The starting design was a 119-residue nanobody with no well-defined position on its target, a winged helix-turn-helix domain-containing protein from Micrococcales. Structures were modelled and effects on binding were calculated, not measured.

Target sequence: MPEDTTLHVGRCVLDPVARELTCDGEPVQLSPRELQLAHLLMSHADRVVTRREALEAVWGSAARENVLDVYIRYLRARLGADAIATARGIGYRFLG

Starting nanobody: EVQLVESGGGLVQPGGSLRLSCAASGFTFSDYYMSWVRQAPGKGLEWVSYIFSDGDSTNYADSVKGRFTISRDNSKNTLYLQMNSLRAEDTASYYCARGFFFYSDGSVWGQGTLVTVSS

A model of the two together, with the target as the first chain:
Amino acid sequence: MPEDTTLHVGRCVLDPVARELTCDGEPVQLSPRELQLAHLLMSHADRVVTRREALEAVWGSAARENVLDVYIRYLRARLGADAIATARGIGYRFLG
Amino acid sequence: EVQLVESGGGLVQPGGSLRLSCAASGFTFSDYYMSWVRQAPGKGLEWVSYIFSDGDSTNYADSVKGRFTISRDNSKNTLYLQMNSLRAEDTASYYCARGFFFYSDGSVWGQGTLVTVSS
Repeated sequence: MPEDTTLHVGRCVLDPVARELTCDGEPVQLSPRELQLAHLLMSHADRVVTRREALEAVWGSAARENVLDVYIRYLRARLGADAIATARGIGYRFLG
Repeated sequence: EVQLVESGGGLVQPGGSLRLSCAASGFTFSDYYMSWVRQAPGKGLEWVSYIFSDGDSTNYADSVKGRFTISRDNSKNTLYLQMNSLRAEDTASYYCARGFFFYSDGSVWGQGTLVTVSS
């Protein structure tokens, strides 16, 4: 049966309704901001999400630019260093 | 208090058009990226479109690209979704959201407006 609204990118599966992320079948505990960023990146995994896009989507246009880099580091700590690629000077792409 | 109020939904035949509005209050609307999301009956939430705070960049889900147009009027604190060439699969409650819609501790979305596309 086709199902569903879940996002499957690499090792990671996000259920946006349940707000649950698993990678390799294991639950990943994320803060609300980490989850929002992961959801944005996974929703657009076919391309680089620009820094402006991520900052505005998660924190608003007044956010300090370095906050995105901090949260990418948090996500990499949870998911693995290779889960998110940096496109230098542009943004980030979720690989799983 | 932050509020978002959606309107403009209704019953429409396939191929028809509707224009949704979202009136925002209680925050500096022009500082925020805004999005439309939808939930079909018995389904989860689906992102539809977003627009940057100054209205200069937009993006769309593949399922609506070419048929829906997001826009905003920052002087009126209002977000819009023009929906053309509507299909039965567009039937859903439509919600506007401040930012990306999963931000739970600051998540803001309205109570929704129902769009029903039926012949």

Residues are numbered sequentially along each chain, not by an antibody scheme. All changes were in the nanobody, and each mutant was compared with the template, the best design up to that point.

## Mutant 1

Tyr33Arg in CDR1, Phe52Ser in CDR2, and Phe101Ala and Ser104Gly in CDR3 replaced residues with no assignable partners. The predicted effect was negative. Removing three aromatic rings left the placement as uncertain as before.

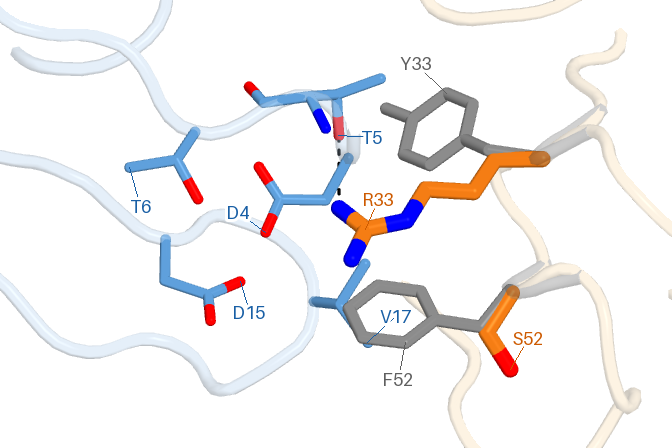
Tyr33Arg and Phe52Ser near target Asp4, Thr6 and Val17, with old side chains gray, new ones orange and target residues blue. Throughout, dashed lines are the polar contacts of just the one model drawn; only those that persist from model to model count as bonds in the text.

## Mutant 2

Tyr33Asn was paired with Asp56Glu, which lengthened a CDR2 acid. Neither original residue had known contacts. The calculation disfavored the pair, and no reliable pose emerged to explain why.

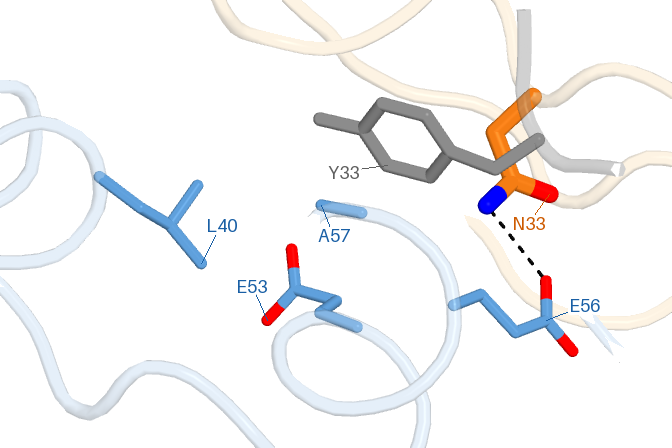
Tyr33Asn with target Leu40, Glu53, Glu56 and Ala57.

## Mutant 3

Phe52His, Ser53Tyr and Asp54Tyr remodelled the unplaced CDR2, alongside Tyr103Phe in CDR3. Binding was predicted to suffer. The added rings found no dependable site.

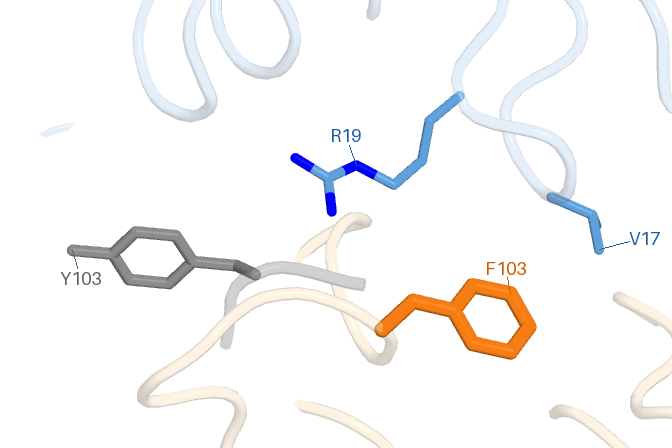
Tyr103Phe with target Val17 and Arg19.

## Mutant 4

Tyr33Asp, Tyr50Ile, Phe100Tyr and Phe102Tyr altered aromatic residues in all three loops, none with established partners. A predicted loss followed, again without a settled orientation.

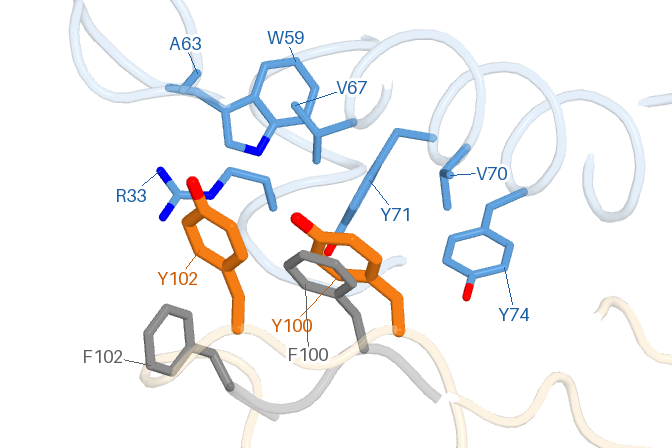
Phe100Tyr and Phe102Tyr near target Trp59, Tyr71 and Tyr74.

## Mutant 5

Tyr33Arg and Tyr103Arg put positive charges in place of two tyrosines with undefined contacts. This was predicted to impair binding, and neither arginine acquired a credible partner.

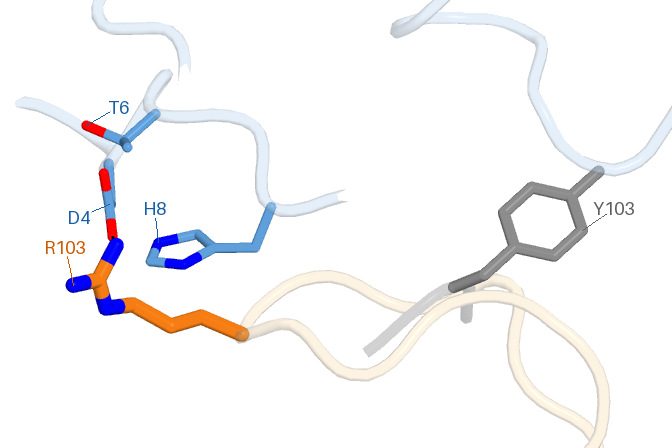
Tyr103Arg with target Asp4, Thr6 and His8.

## Mutant 6

At the same two positions, Tyr33Asn shortened one side chain and Tyr103Trp enlarged the other. The mutant was disfavored by the calculation. Its pose was too uncertain to suggest a cause.

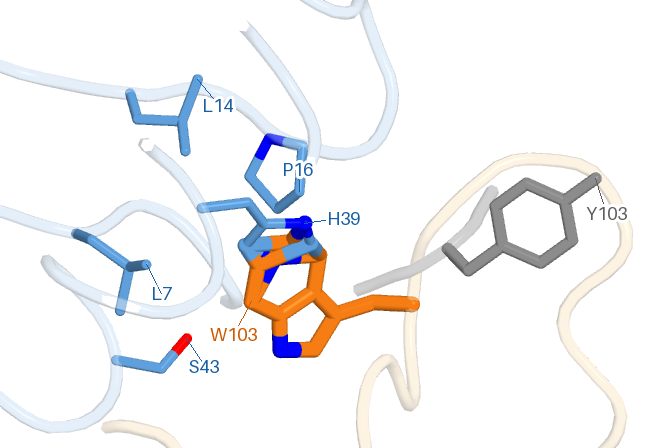
Tyr103Trp near target Leu14, Pro16 and His39.

## Mutant 7

Tyr33Leu and Phe52Leu exchanged two rings, still without assigned contacts, for branched aliphatic groups. The result was a large predicted gain, and this mutant became the template.

The nanobody now adopted a defined pose. Leu33 lay against target Glu56 and Ala57, and Leu52 against target Arg52, Glu53 and Glu56, all on one helix. Charged side chains have nonpolar stems, which leucine may cover more snugly than a rigid ring can. Neither change was tested alone.

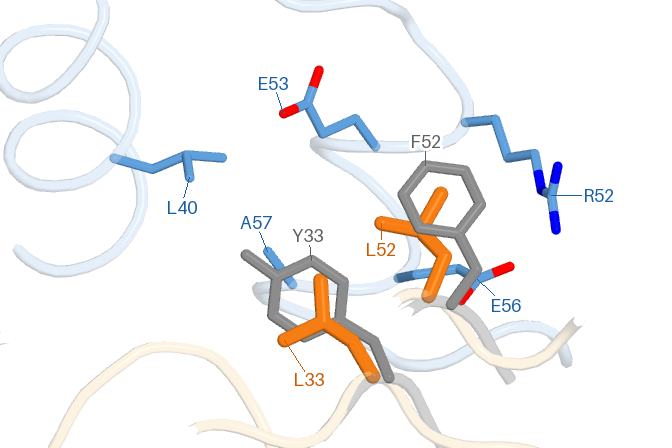
Tyr33Leu and Phe52Leu with target Arg52, Glu53, Glu56 and Ala57.

## Mutant 8

Tyr50Arg and Phe100Tyr changed two well-connected residues. Tyr50 touched target Leu40, His44 and Glu53, hydrogen-bonding to the last two. Phe100 rested on target His39, Leu40 and Ala57, and its backbone bonded to Gln36 and Ala57. The changes were predicted to destabilize the complex.

Arg50 formed a salt bridge with target Glu53 but approached the like charge of target Arg47. The pose shifted, and Tyr100 traded the backbone bonds for a hydrogen bond to Glu53, packing on Leu40 and His44. Nanobody Phe101 also left target Pro16. The new polar contacts apparently did not repay these costs.

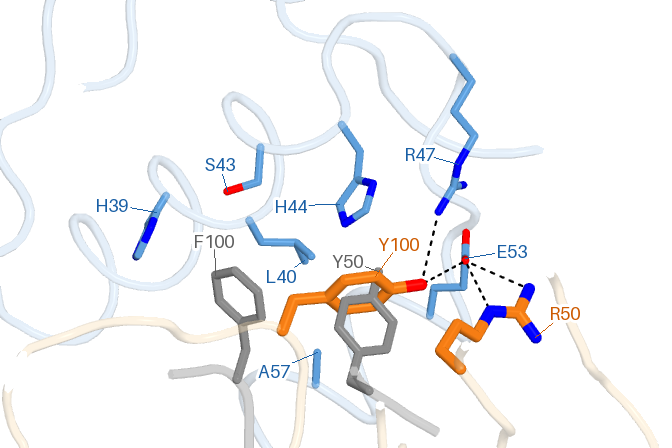
Tyr50Arg and Phe100Tyr near target Leu40, His44, Arg47 and Glu53.

## Mutant 9

Ser53Pro and Asn59Ala removed two polar CDR2 side chains. Ser53 hydrogen-bonded to target Glu56 through both backbone and hydroxyl, while Asn59 touched target His44 and bonded to Arg47 and Glu53. The predicted loss was large, and the pose became indeterminate. Proline has neither a hydroxyl nor an amide hydrogen, and alanine's side chain cannot hydrogen-bond, so either change could have been responsible.

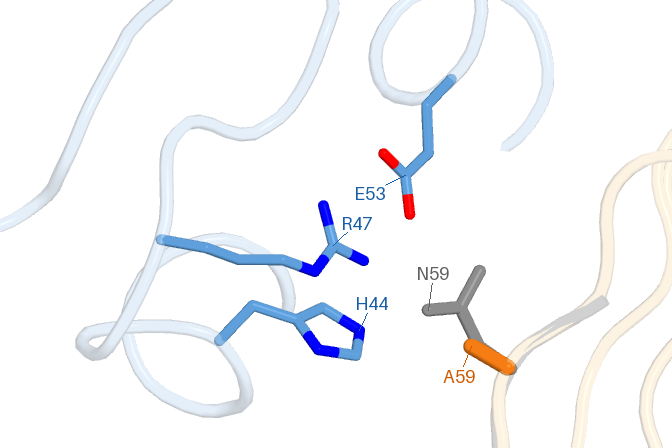
Asn59Ala with target His44, Arg47 and Glu53.

## Mutant 10

Leu33Tyr and Leu52Phe restored the original rings where the leucines met the target helix. Ser30Asp and Ser107Asp added acids at positions without steady contacts. The calculation strongly disfavored this mutant, which had no reliable placement. That agreed with a need for leucine at one or both sites, although the acids may have contributed.

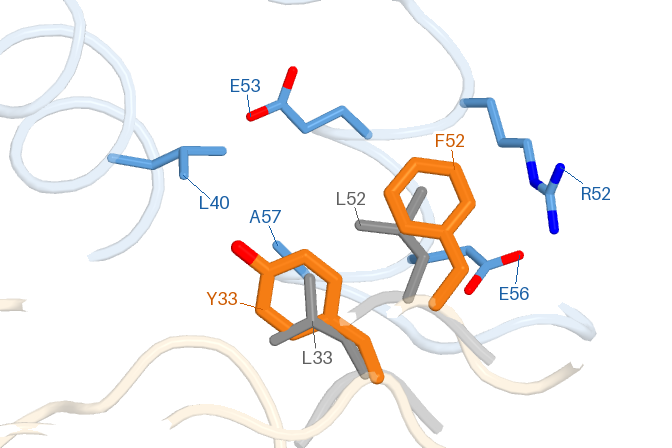
Leu33Tyr and Leu52Phe near target Arg52, Glu56 and Ala57.

## Mutant 11

Phe102Pro and Ser107Gly both lay in CDR3. Phe102 made a backbone hydrogen bond to target Arg19, whereas Ser107 had no lasting partner. The pair was predicted to improve binding and was carried forward.

Pro102 only grazed target Gln36, and Gly107 remained out of contact. Nanobody Tyr103, however, took over the backbone bond to Arg19 and gained packing against target Pro32. A reshaped loop may have presented this tyrosine better.

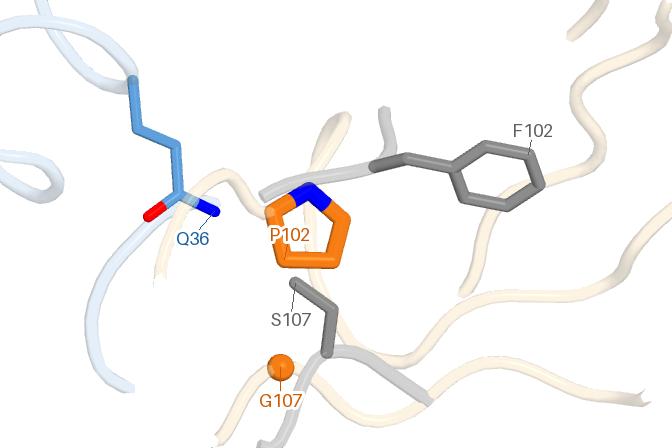
Phe102Pro and Ser107Gly, with target Gln36.

## Mutant 12

Asp31Tyr, Leu33Ser, Tyr50Phe and Phe100Ile were combined. Asp31 bonded through its backbone to target Ser61, Leu33 covered target Glu56 and Ala57, and the two rings flanked target Leu40. The predicted effect was strongly negative, and no clear pose survived. Reduced nonpolar surface at positions 33 and 100 was a plausible cause, but the four changes could not be separated.

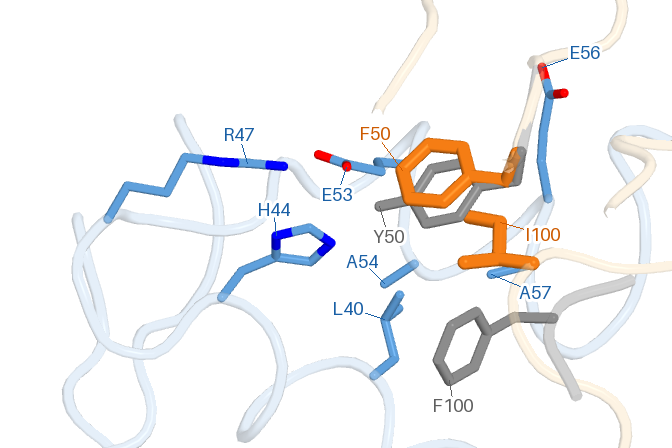
Phe100Ile and Tyr50Phe near target Leu40, His44 and Ala57.

## Mutant 13

Asp31Phe, Tyr32Pro and Leu33Thr rewrote the CDR1 segment touching target Ser61, Gly60, Glu56 and Ala57. Tyr50Leu removed the ring beside target Leu40, His44 and Glu53. Binding was predicted to be severely impaired, and the orientation was again unresolved. Proline may have distorted CDR1 while the smaller residues at 33 and 50 loosened the packing.

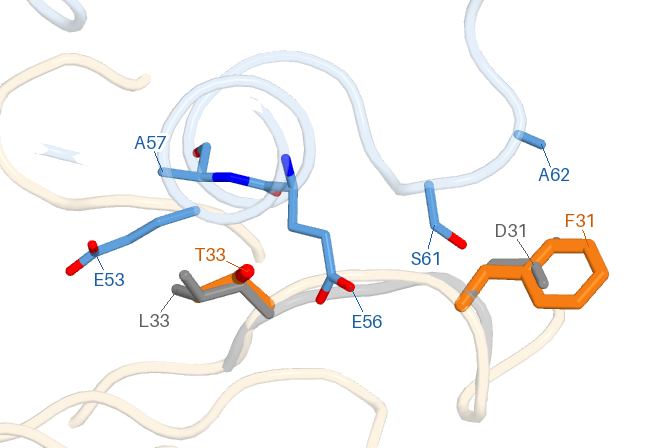
Asp31Phe and Leu33Thr near target Glu56, Ala57 and Ser61.

## Mutant 14

Leu33Val shortened the side chain on target Glu56 and Ala57. Phe100His placed a smaller, polar ring in the site formed by target His39, Leu40 and Ala57. A large predicted loss resulted.

Val33 kept both partners. His100 still met His39 and Leu40 but lost Ala57 and both backbone bonds. Nanobody Tyr32 also left target Gly60, and Tyr103 left target Arg19. The pattern pointed to poor seating of CDR3, without excluding a cost from valine.

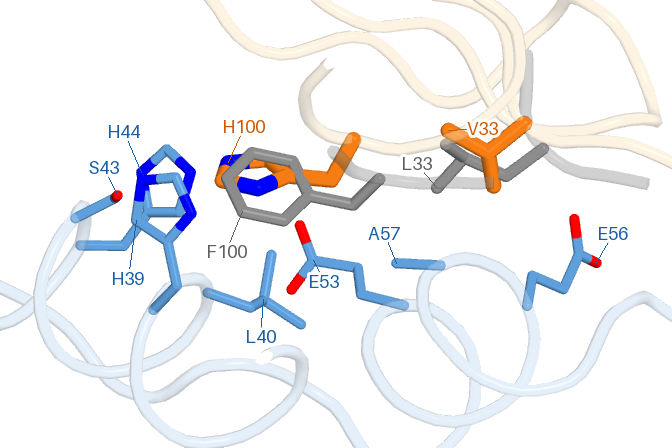
Phe100His and Leu33Val near target His39, Leu40 and Ala57.

## Mutant 15

Asp56Ser replaced an acid with no steady contact, and Phe101Val replaced a ring lying on target Pro16 and His39. Predicted binding was essentially unchanged, so the template was retained.

Ser56 gained a hydrogen bond to target Arg52. Val101 kept His39 but no longer reached Pro16, and nanobody Leu52 lost target Glu53. The gain and losses may have cancelled.

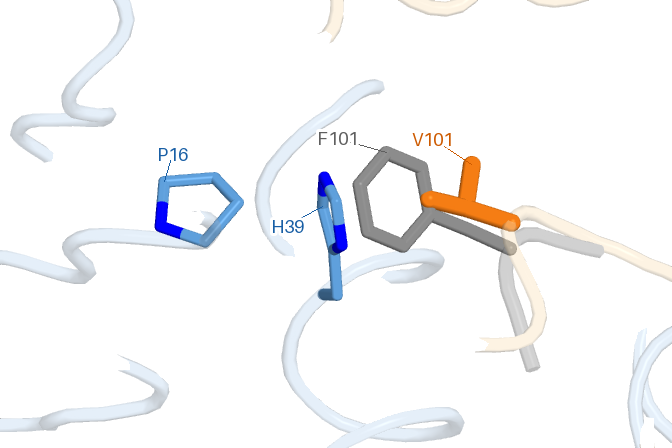
Phe101Val with target Pro16 and His39.

## Mutant 16

Leu33Glu and Leu52Gly replaced both leucines on the target helix, while Tyr50Trp and Asn59Asp altered the residues bonded to target Glu53. The complex was predicted to be greatly destabilized, and its geometry became uncertain. Acids facing target Glu53 and Glu56 would be expected to repel them, glycine offers no side chain for packing, and tryptophan may have been too bulky.

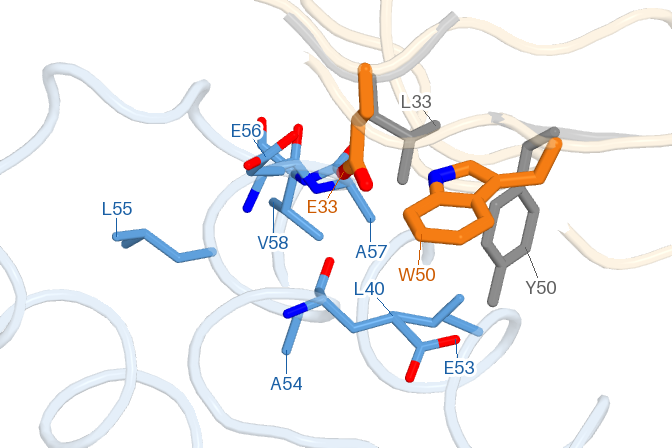
Tyr50Trp and Leu33Glu near target Leu40, Glu53 and Glu56.

## Mutant 17

Asp56Ser, at the noncontacting CDR2 acid, was now paired with Pro102Arg, at the proline brushing target Gln36. The calculation weighed heavily against this combination.

Ser56 again bonded to target Arg52, but Arg102 found no stable partner, and nanobody Tyr103 lost target Pro32. Because Asp56Ser had been tolerated in mutant 15, the arginine was the likelier cause, perhaps by changing the loop's shape or bringing positive charge toward target Arg19.

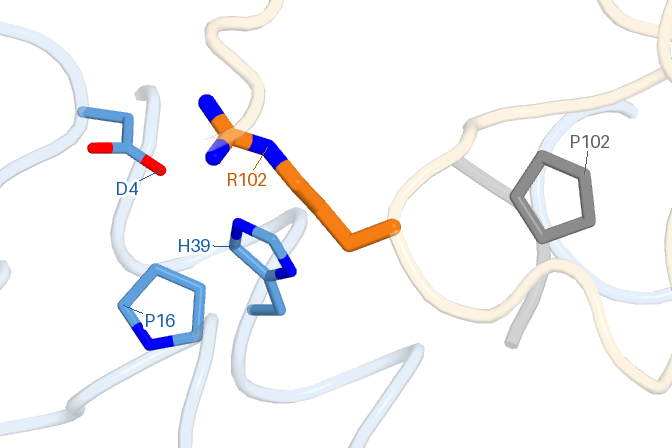
Pro102Arg with target Asp4, Pro16 and His39.

## Mutant 18

Tyr50Phe, Asp56Ser, Asn59Ser and Gly106Asp were introduced together. Tyr50 hydrogen-bonded to target His44 and Glu53, and Asn59 to target Arg47 and Glu53; Asp56 and Gly106 had no regular partners. The calculation favored the mutant, which became the template.

Phe50 gave up its hydrogen bonds but still packed against target Leu40, His44 and Glu53. Ser59 bonded to His44, Ser56 bonded to target Arg52, and Asp106 made no steady contact. Framework Trp47 of the nanobody also touched His44, though it had done so in disfavored mutants 14 and 17 too. The Tyr50 hydroxyl thus appeared dispensable in this setting, but no single change could be credited.

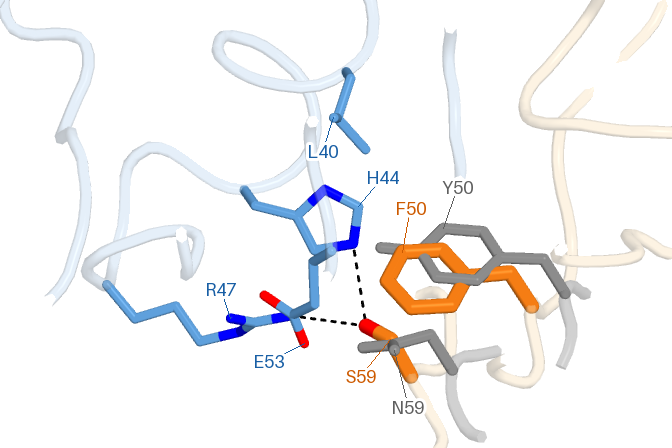
Tyr50Phe and Asn59Ser with target Leu40, His44, Arg47 and Glu53.

## What the target favors

Mutant 18 was the best design overall, with a well-defined modelled interface and a large predicted gain over the start. It carried Tyr33Leu, Tyr50Phe, Phe52Leu, Asp56Ser, Asn59Ser, Phe102Pro, Gly106Asp and Ser107Gly.

Final nanobody: EVQLVESGGGLVQPGGSLRLSCAASGFTFSDYLMSWVRQAPGKGLEWVSFILSDGSSTSYADSVKGRFTISRDNSKNTLYLQMNSLRAEDTASYYCARGFFPYSDDGVWGQGTLVTVSS

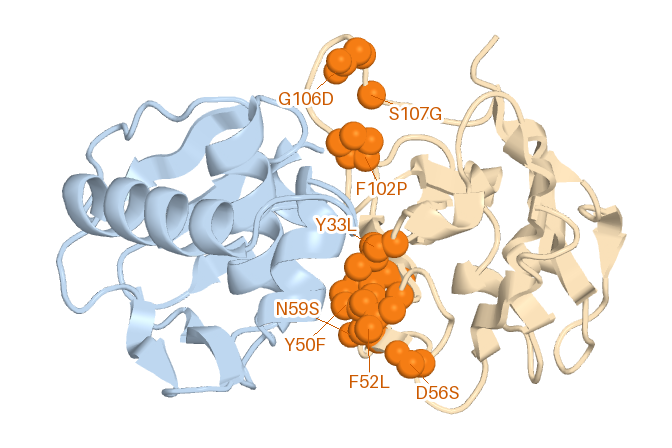
The final complex, with the target pale blue, the nanobody pale orange and side chains that differ from the start as orange spheres.

The predictions favored a nonpolar center, with leucines at nanobody positions 33 and 52 against the target helix running from Arg52 to Ala57, and phenylalanines at 50 and 100 around target Leu40. In CDR3, they favored proline at 102 together with glycine at 107. Beside that proline, Tyr103 spanned target Pro16, Arg19, Pro32, Leu35, Gln36 and His39, while Phe101 appeared more tolerant of replacement.

Short polar side chains suited the edge. Nanobody Ser53 bonded to target Glu56, Asp54 and Ser56 engaged target Arg52, and Ser59 bonded to target His44. In CDR1, Asp31 and Tyr32 met target Ser61 and Gly60.

The calculations argued against polar residues at nanobody position 33, restoring the rings at 33 and 52, arginine at 50 or 102, proline at 32 or 53, and replacing Phe100. Each was tested only alongside other changes, so these cautions remain inferences.